The target is a CGGC domain-containing protein from Bacillota: MANVLIVACNKIRDISCIACLKCFKAAQLKEGEFARYDSVQIAGLSGCGDCPGLVMPKVGLVMEMADYLLQDVDAIHLATCMVRAKNTAACPIDLNDIKAKLEAKYGKPVVIGTHNY

The starting binder is a nanobody (VHH): QLQLVESGGGLVQAGGSLRLSCTASGFTRDMGWFRQGPGKEREFVASIITSIGYIYYADSVKGRFTISRDNAKNTLYLQMNSLKSEDTAVYYCATPKRYRYNIRYPENIDYWGKGTRVTVSS

A model of the two together, with the target as the first chain:
Amino acid sequence: MANVLIVACNKIRDISCIACLKCFKAAQLKEGEFARYDSVQIAGLSGCGDCPGLVMPKVGLVMEMADYLLQDVDAIHLATCMVRAKNTAACPIDLNDIKAKLEAKYGKPVVIGTHNY
Amino acid sequence: QLQLVESGGGLVQAGGSLRLSCTASGFTRDMGWFRQGPGKEREFVASIITSIGYIYYADSVKGRFTISRDNAKNTLYLQMNSLKSEDTAVYYCATPKRYRYNIRYPENIDYWGKGTRVTVSS
């Protein structure tokens, strides 16, 4: 059972994915980037912390809440909408940089992407 | 109380191999190996997130050491190949109580084994 945290783009997730249904469906069916797990539980869904990229402090708050609730987080997924936000919303976030920083801080794998388009 | 018991340490010549074991007395999830050489601080060696099989190695041991776990035996392993004199240390099995923290830092570890000594002779 992989407990995954999904980080989505605050700006376009309700334009491209409406209520993050594609992420939830992909996790349910183990499709896209969730195919790497035997089974998936979504531990949480977070926004990116808004522009220009408050991902680090936002995930910090999420991980503190998860600890308070005794909720495990095994992996972090930067959702497909965050990948798309570079082109559709000129998002300044460097996903590879955020991936490296989150991996170093939490010692957990950080995966760029969730569902396929 | 959770107890961790290491075994498999010993004296080995440089270039040799050794396999360490760590048996846990209760449920564990994320586990790792640390080591402390003579006159040095305890340093991270390798870790595993068991639920997803995520493995991380310190740069100094990549390609030479392999961490694995047998969940049925509740046992963590460290296969050490191509041993160097710099690998001489007491090796500790470790697990945190809380899994949101980075297991690579010793200040985040709540349960330590007693250690097993590895000596690599030249």
């Amino acid at each position: 059972m992989a407990n995954v945290l999904i980080v989505a783009c605050n700006k376009i997730r309700d334009i491209s994915c409406i209520a993050c249904l594609k992420c939830f469906k992909a996790a349910q069916l183990k499709e896209g980037e969730f195919a790497r797990y035997d089974s998936v539980q979504i531990a949480g869904l977070s926004g990116c912390g808004d522009c220009p990229g408050l991902v680090m402090p936002k995930v910090g708050l999420v991980m503190e809440m998860a600890d308070y609730l005794l909720q495990d987080v095994d992996a972090i997924h930067l959702a497909t909408c965050m990948v798309r936000a570079k082109n559709t919303a000129a998002c300044p976030i460097d996903l590879n940089d955020i991936k490296a920083k989150l991996e170093a801080k939490y010692g957990k794998p950080v995966v760029i992407g969730t569902h396929n388009y | 109380q959770l107890q961790l018991v290491e075994s498999g340490g010993g004296l080995v010549q440089a270039g040799g191999s050794l396999r360490l074991s760590c048996t846990a007395s209760g449920f564990t999830r994320d586990m790792g190996w640390f080591r402390q050489g003579p006159g040095k601080e305890r340093e991270f060696v390798a870790s595993i997130i068991t639920s997803i099989g995520y493995i991380y190695y310190a740069d100094s041991v990549k390609g030479r050491f392999t961490i694995s776990r047998d969940n049925a035996k509740n046992t963590l392993y460290l296969q050490m190949n191509s041993l160097k004199s710099e690998d001489t240390a007491v090796y500790y099995c470790a697990t945190p109580k809380r899994y949101r923290y980075n297991i690579r830092y010793p200040e985040n570890i709540d349960y330590w084994g007693k250690g097993t000594r590895v000596t690599v002779s030249s």

Numbering runs sequentially along each chain and follows no antibody scheme. Every structure and outcome here is a computed prediction, and none is an experimental measurement.

The site spans two helical stretches of the target, one carrying M63 and D67 and the other E103 to Y106, plus the loops that follow, Q71 to D74 and G107 to P109. Target A2 and Y37 add a nonpolar patch. Target D67, D72 and D74 supply negative charge, and target K108 positive charge.

In the starting model, binder R29 in CDR1 forms salt bridges with target D72 and D74. In CDR2, binder S51 hydrogen-bonds to target D74, while binder I49, I52 and Y54 cover the surface around target K108 and P109. In CDR3, binder R98 and R100 pair with target D67, binder Y99 makes a backbone hydrogen bond to target K108, and binder N102 lies against target A104 to G107. Each round edits the working design, the best binder so far.

## Round 1: position 49

The edit is I to Y at position 49. Predicted binding strength for this variant is far lower than for the working design.

Binder I49 rests against target K108. With tyrosine there, the nanobody has no reliable placement on the target. The larger ring may be awkward to fit in this setting, though there are no new contacts to confirm that. The starting sequence remains the working design.

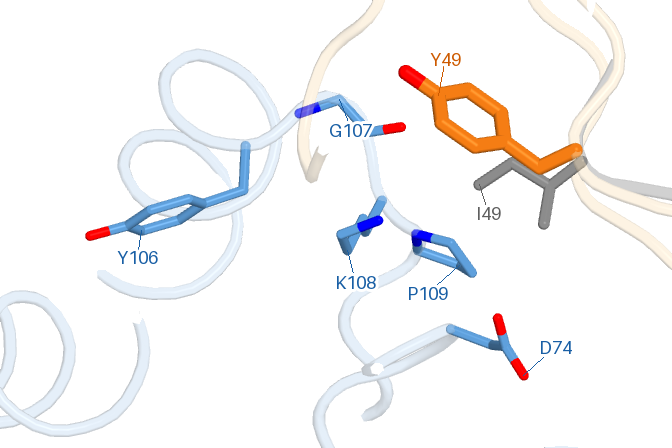
I to Y at position 49, laid onto the earlier pose near target D74 and Y106 to P109, with the old side chain gray, the new one orange and target residues blue. Here and below, any dashes link polar atoms that lie close in one sampled model; the description keeps to bonds found in a majority of the models.

## Round 2: positions 49, 52 and 100

Flag on I to R at position 49, I to V at position 52 and R to I at position 100: a large predicted affinity loss.

Before the edits, binder I49 touches target K108, binder I52 sits among target A2, Y37, D74 and P109, and binder R100 meets target M63 and D67. The variant's binding mode is unresolved. Like charge near target K108, thinner packing and a missing salt bridge are all plausible causes. None of the edits is kept.

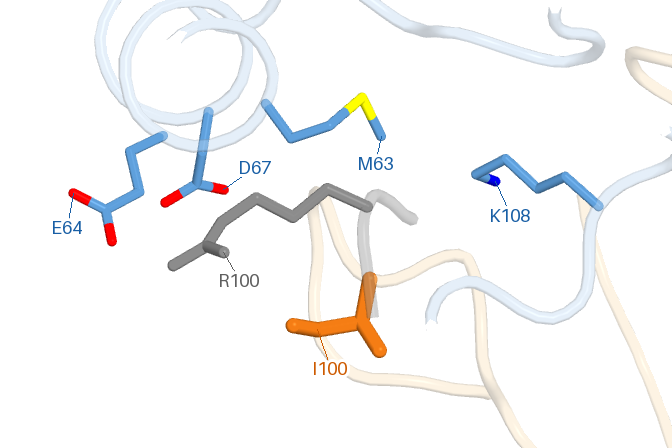
R to I at position 100, laid onto the earlier pose near target M63, E64, D67 and K108.

## Round 3: position 98

R to L at position 98 on this target: a probable wash for predicted binding.

Leucine still leans on target D67 but cannot form the salt bridge. Elsewhere, binder Y99 picks up target L70 and D72, and binder R104 hydrogen-bonds to the backbone of target E103. Either the bridge is worth little or these gains offset it. The working design keeps R98.

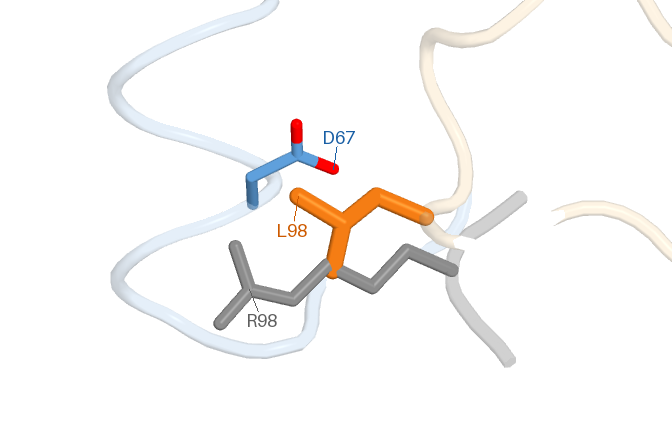
R to L at position 98, beside target D67.

## Round 4: position 104

The binder with R to E at position 104 is predicted to be a far weaker hit than the working design.

Binder R104 only grazes target A104, and the variant cannot be placed with confidence, so the contacts do not explain the drop. Reversing a charge near a site with several acidic residues is one possible cause. The edit is dropped.

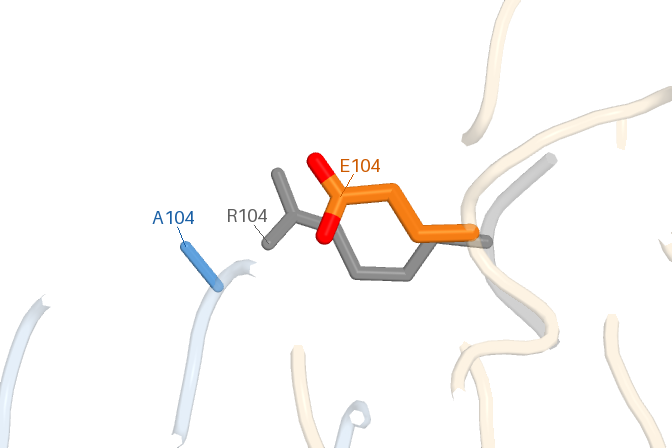
R to E at position 104, beside target A104.

## Round 5: positions 98, 100 and 101

Swapped into the working design, R to K at position 98, R to S at position 100 and Y to G at position 101 boost predicted binding.

Both salt bridges to target D67 go, as does the one from binder R29 to target D74. Binder K98 still touches target D67, and binder S100 holds it through side-chain and backbone hydrogen bonds while staying against target M63. Position 101 makes little contact before or after. Binder Y99 adds a backbone hydrogen bond to target D67 and packing against target L70 and Q71.

Smaller residues may let the loop settle closer, although no single edit can take the credit. All three are carried forward.

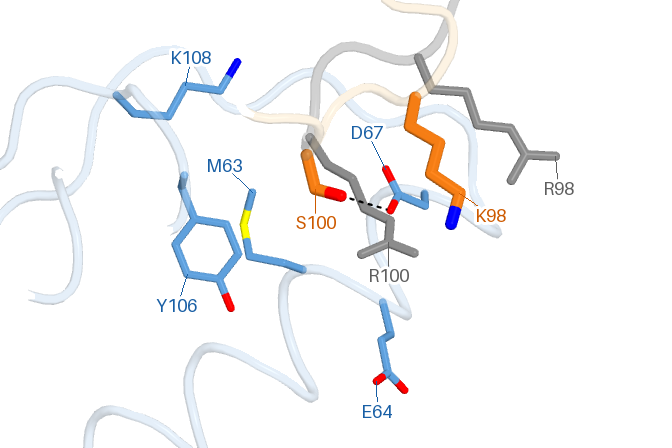
R to S at position 100 and R to K at position 98, with target M63, E64, D67, Y106 and K108.

## Round 6: positions 49, 52 and 98

I to Y at position 49, I to V at position 52 and K to L at position 98 leave the nanobody a far weaker binder in the prediction.

The two isoleucines cover target A2, Y37, D74, K108 and P109, and binder K98 touches target D67. No dependable complex emerges for the variant. Leucine at 98 is neutral in round 3, while tyrosine at 49 is damaging in round 1, so suspicion falls on CDR2. The working design is unchanged.

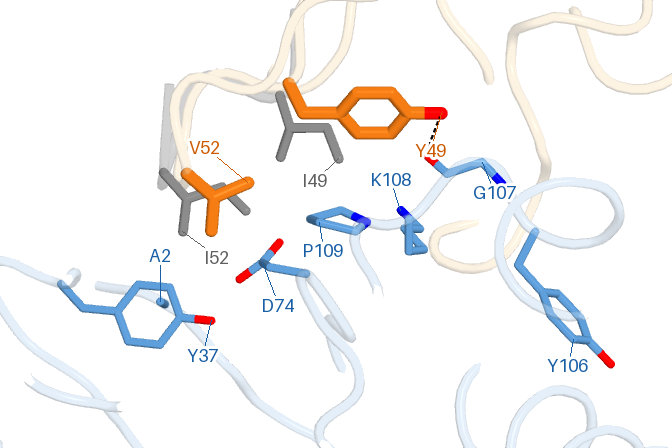
I to V at position 52 and I to Y at position 49, with target A2, Y37, D74 and Y106 to P109.

## Round 7: positions 49, 52 and 99

The edits are I to M at position 49, I to F at position 52 and Y to D at position 99. Computed binding strength is far lower than for the working design.

Binder Y99 lies along target L70, Q71 and D72, so aspartate would bring negative charge to an acidic stretch. The other edits reshape the CDR2 packing around target D74. Without a trustworthy model of the complex, these possible costs cannot be separated. All three edits are discarded.

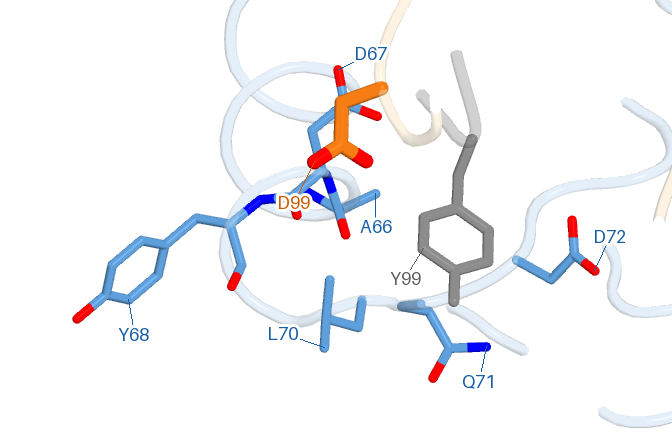
Y to D at position 99, laid onto the earlier pose near target D67, L70, Q71 and D72.

## Round 8: position 97

Flag on K to R at position 97: a possible no-op for predicted affinity.

Neither side chain makes a lasting contact with the target, and the charge is conserved, which probably explains the flat result. The working design keeps K97.

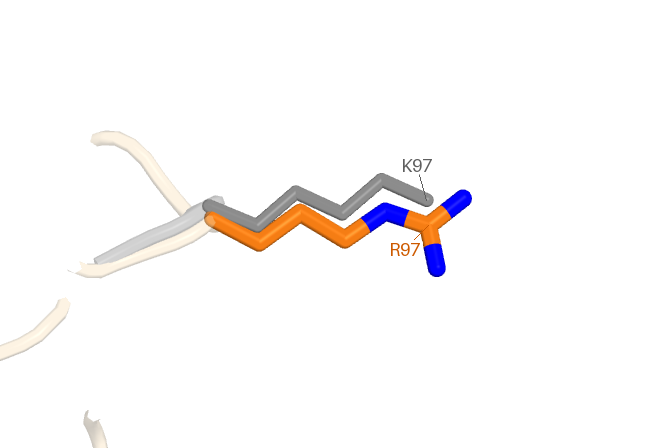
K to R at position 97, with no target residue close enough to draw.

## Round 9: positions 51, 100 and 102

S to M at position 51, S to H at position 100 and N to L at position 102 on this target: a severe predicted impairment.

Each original side chain makes a hydrogen bond: binder S51 to target D74, binder S100 to target D67, and binder N102 to the backbone of target A104. The variant finds no convincing position. Methionine and leucine cannot make the same bonds, so lost polar anchoring is a likely cause. Nothing is carried forward.

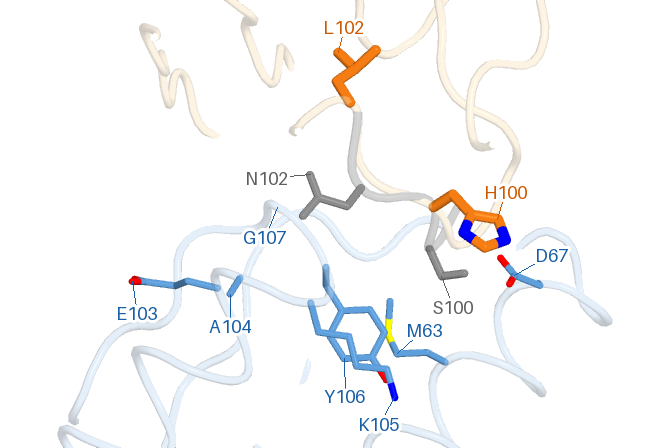
S to H at position 100 and N to L at position 102, laid onto the earlier pose near target M63, D67 and E103 to G107.

## Round 10: positions 99, 100 and 101

The binder with Y to H at position 99, S to L at position 100 and G to Y at position 101 is modelled as a weaker hit than the working design.

Binder H99 hydrogen-bonds to target D74, K108 and the V73 backbone, but gives up target L70 and Q71. Binder L100 nestles against target M63, A66, D67 and V73, and binder Y101 only brushes target Y106. Binder K98 gains a salt bridge with target D67, yet positions 99 and 100 lose their hydrogen bonds to it. That loss may outweigh the gains. The edits are dropped.

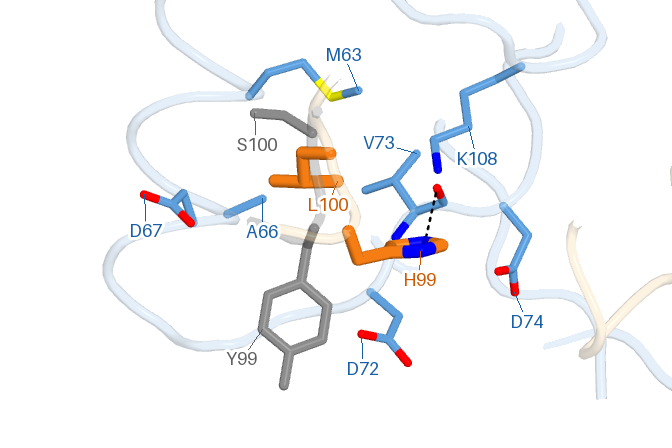
Y to H at position 99 and S to L at position 100, with target M63, A66, D67, D72 to D74 and K108.

## Round 11: positions 49, 99 and 100

Swapped into the working design, I to Y at position 49, Y to H at position 99 and S to N at position 100 impair predicted binding.

Here binder Y49 does find room, against target G107 and K108. Binder H99 hydrogen-bonds to target D72 and the L70 backbone, and binder N100 to target D67 and the Q71 and V73 backbones. However, the binder's own backbone at 99 and 100 no longer bonds to target D67 or K108. New side-chain bonds may be a poor substitute, though the tyrosine could share the blame. The working design stands.

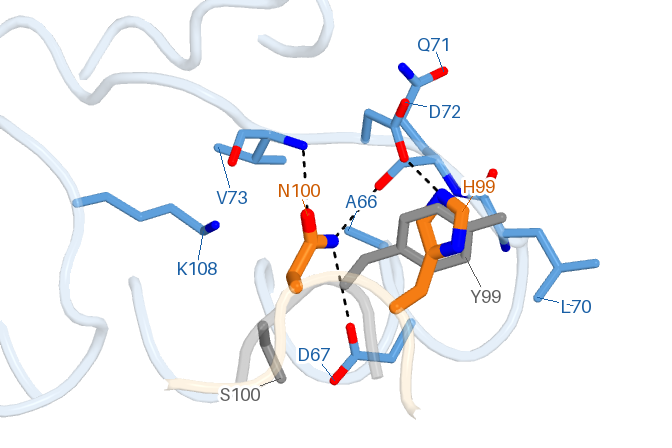
Y to H at position 99 and S to N at position 100, with target A66, D67, L70 to V73 and K108.

## Round 12: positions 99, 100 and 101

Y to P at position 99, S to G at position 100 and G to I at position 101 are expected to leave the nanobody a far weaker binder.

In the working design this segment hydrogen-bonds to target D67 and K108, whereas the variant has no well-defined bound position. Proline lacks a backbone NH and glycine lacks serine's hydroxyl, so the grip on target D67 plausibly suffers. All three edits could also alter the loop's shape. None is retained.

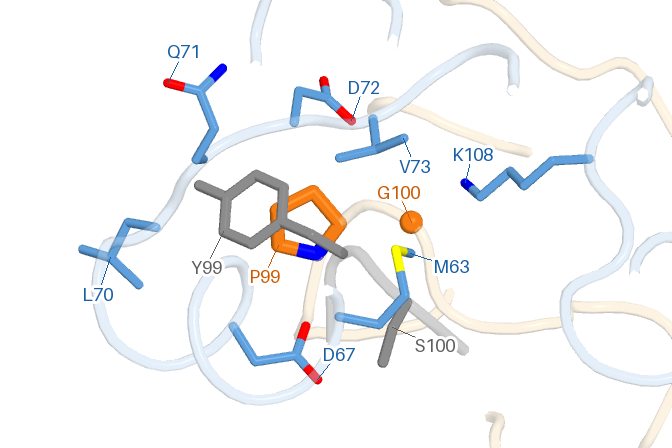
Y to P at position 99 and S to G at position 100, laid onto the earlier pose near target M63, D67, L70 to V73 and K108.

## Round 13: positions 30, 99 and 104

The edits are D to N at position 30, Y to E at position 99 and R to Q at position 104. Predicted binding strength is higher than for the working design.

The salt bridge with target K108 passes from binder D30 to binder E99, leaving binder N30 without a stable contact. E99 keeps the backbone bonds to target D67 and K108 and adds a bond to the target V73 backbone, although it sits near the like charges of target D72 and D74. Binder Q104 loses the arginine's bond to the target E103 backbone.

Elsewhere, binder R29 regains target D74, binder Y54 meets target K108, and binder S100 reaches target Y106. The gain belongs to the set, and all three edits are carried forward.

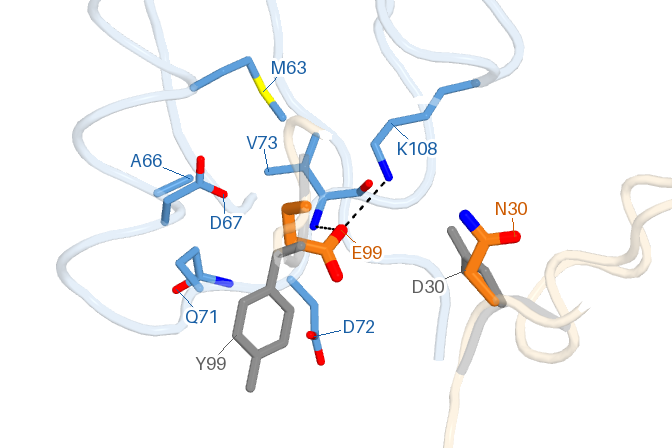
Y to E at position 99 and D to N at position 30, with target M63, D67, Q71 to V73 and K108.

## Round 14: positions 51, 54 and 105

Flag on S to R at position 51, Y to Q at position 54 and Y to F at position 105: little change in predicted affinity.

Binder R51 trades the serine's hydrogen bond to target D74 for a salt bridge with target D72. Binder Q54 keeps target P109 but loses target K108, and position 105 skims target A104 either way. Binder I49 loses its packing and binder R29 its bridge to target D74, while binder E99 gains packing on target V73 and K108. The changes appear to cancel, and the edits are not kept.

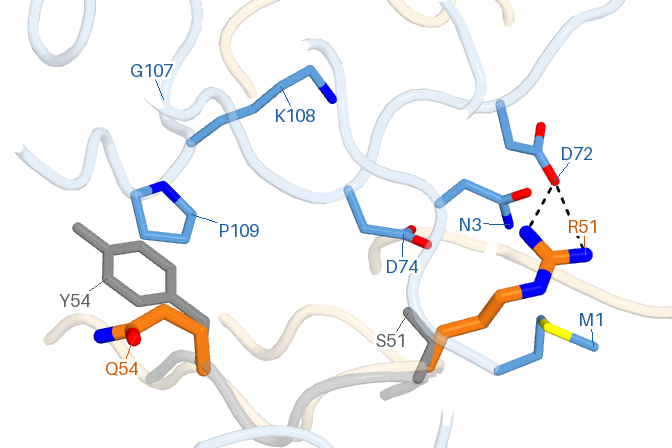
S to R at position 51 and Y to Q at position 54, with target M1, N3, D72, D74 and G107 to P109.

## Round 15: position 52

I to K at position 52 on this target: a large impairment in computed binding.

Lysine still reaches target A2 and Y37 but loses target D74 and P109, and binder Y54 comes away from target K108. No salt bridge forms with target D74. This single edit suggests that the patch rewards snug nonpolar packing more than complementary charge. The working design keeps I52.

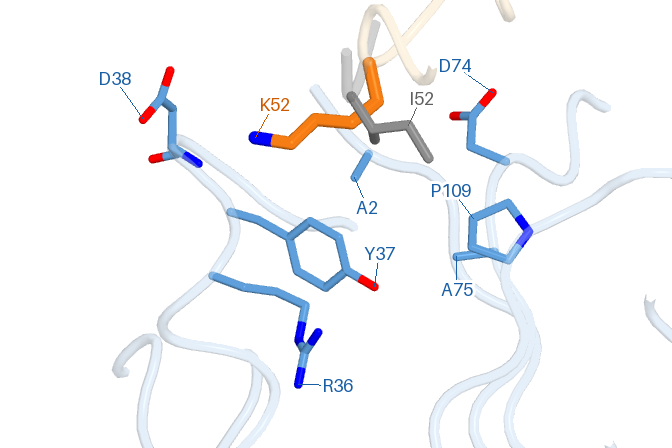
I to K at position 52, with target A2, Y37, D74, A75 and P109.

## Round 16: position 99

The binder with E to A at position 99 is predicted to be a stronger hit than the working design.

Alanine gives up the salt bridge with target K108 and the hydrogen bond to target V73, but removes the negative charge beside target D72 and D74. It rests on target V73 and preserves the backbone bonds to target D67 and K108. Binder N102 also gains a bond to the target K105 backbone. Relief from repulsion seems worth more than the lost bridge. The edit is carried forward.

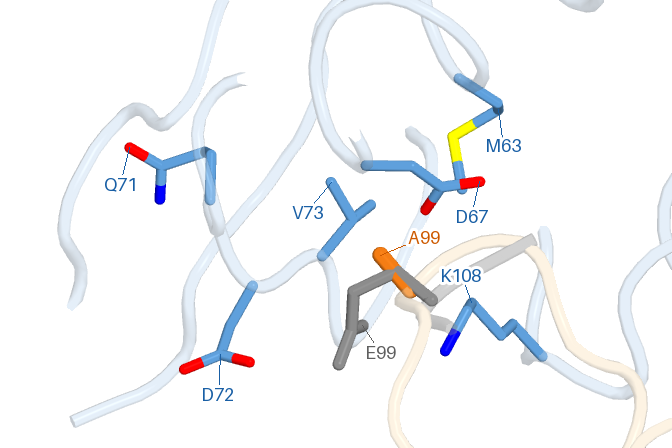
E to A at position 99, with target M63, D67, Q71 to V73 and K108.

## Round 17: positions 52, 101 and 102

Swapped into the working design, I to V at position 52, G to I at position 101 and N to E at position 102 sharply impair predicted binding.

The variant's placement is too uncertain to read. Valine shortens the side chain that meets target A2, Y37, D74 and P109. Binder G101 scarcely touches the target, but isoleucine may restrict the loop. Glutamate cannot donate the hydrogen bonds that binder N102 makes to the target A104 and K105 backbones. Any of these could contribute, and the edits are dropped.

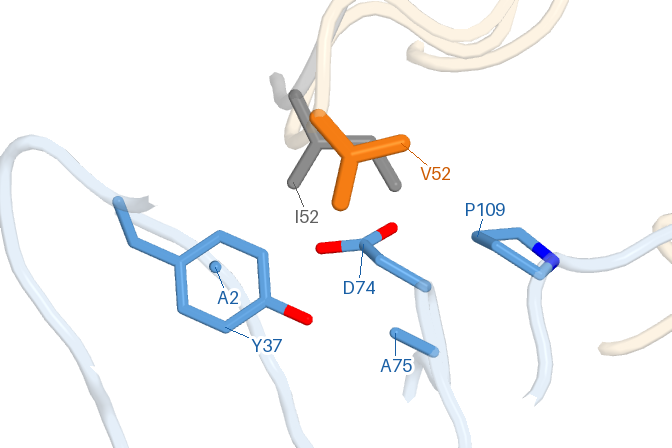
I to V at position 52, laid onto the earlier pose near target A2, Y37, D74, A75 and P109.

## Final design

The best design overall comes from round 16: QLQLVESGGGLVQAGGSLRLSCTASGFTRNMGWFRQGPGKEREFVASIITSIGYIYYADSVKGRFTISRDNAKNTLYLQMNSLKSEDTAVYYCATPKKASGNIQYPENIDYWGKGTRVTVSS

It differs from the start at binder N30, K98, A99, S100, G101 and Q104. It is predicted to bind far better than the start, with moderate confidence in the modelled interface.

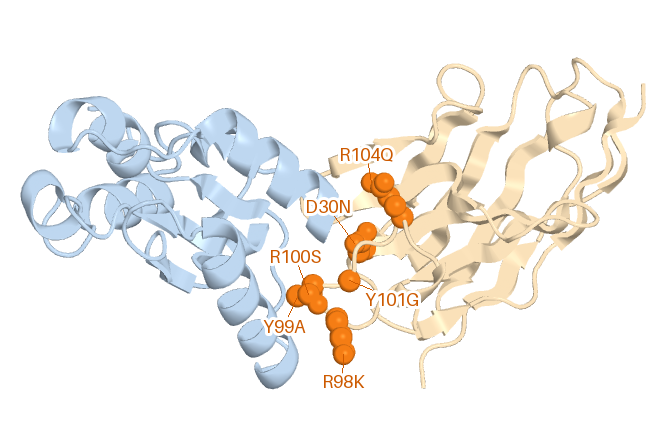
The whole final complex, with the target pale blue, the binder pale orange and side chains that differ from the start as orange spheres.

## What this target wants

The predictions favor a CDR3 whose backbone at 99 and 100 hydrogen-bonds to target D67 and K108. Small, uncharged alanine beats glutamate at 99. Serine at 100 adds a side-chain bond to target D67, although it and glycine at 101 arrive only as part of a set. Binder N102 supplies an amide for the backbone at the end of a target helix. A salt bridge from position 98 appears optional.

Outside CDR3, the predictions favor branched, nonpolar isoleucine at 52, against target A2, Y37 and P109, and at 49, against target K108. Binder R29 and S51 provide charged and polar partners for the acidic loop at target D72 and D74, and positions 51 and 54 tolerate at least one joint replacement.

The clearest things to avoid, each predicted to be costly alone, are lysine at 52, tyrosine at 49 and glutamate at 104. Combined edits also argue against replacing binder N102, and against trading the CDR3 backbone hydrogen bonds for extra side-chain contacts.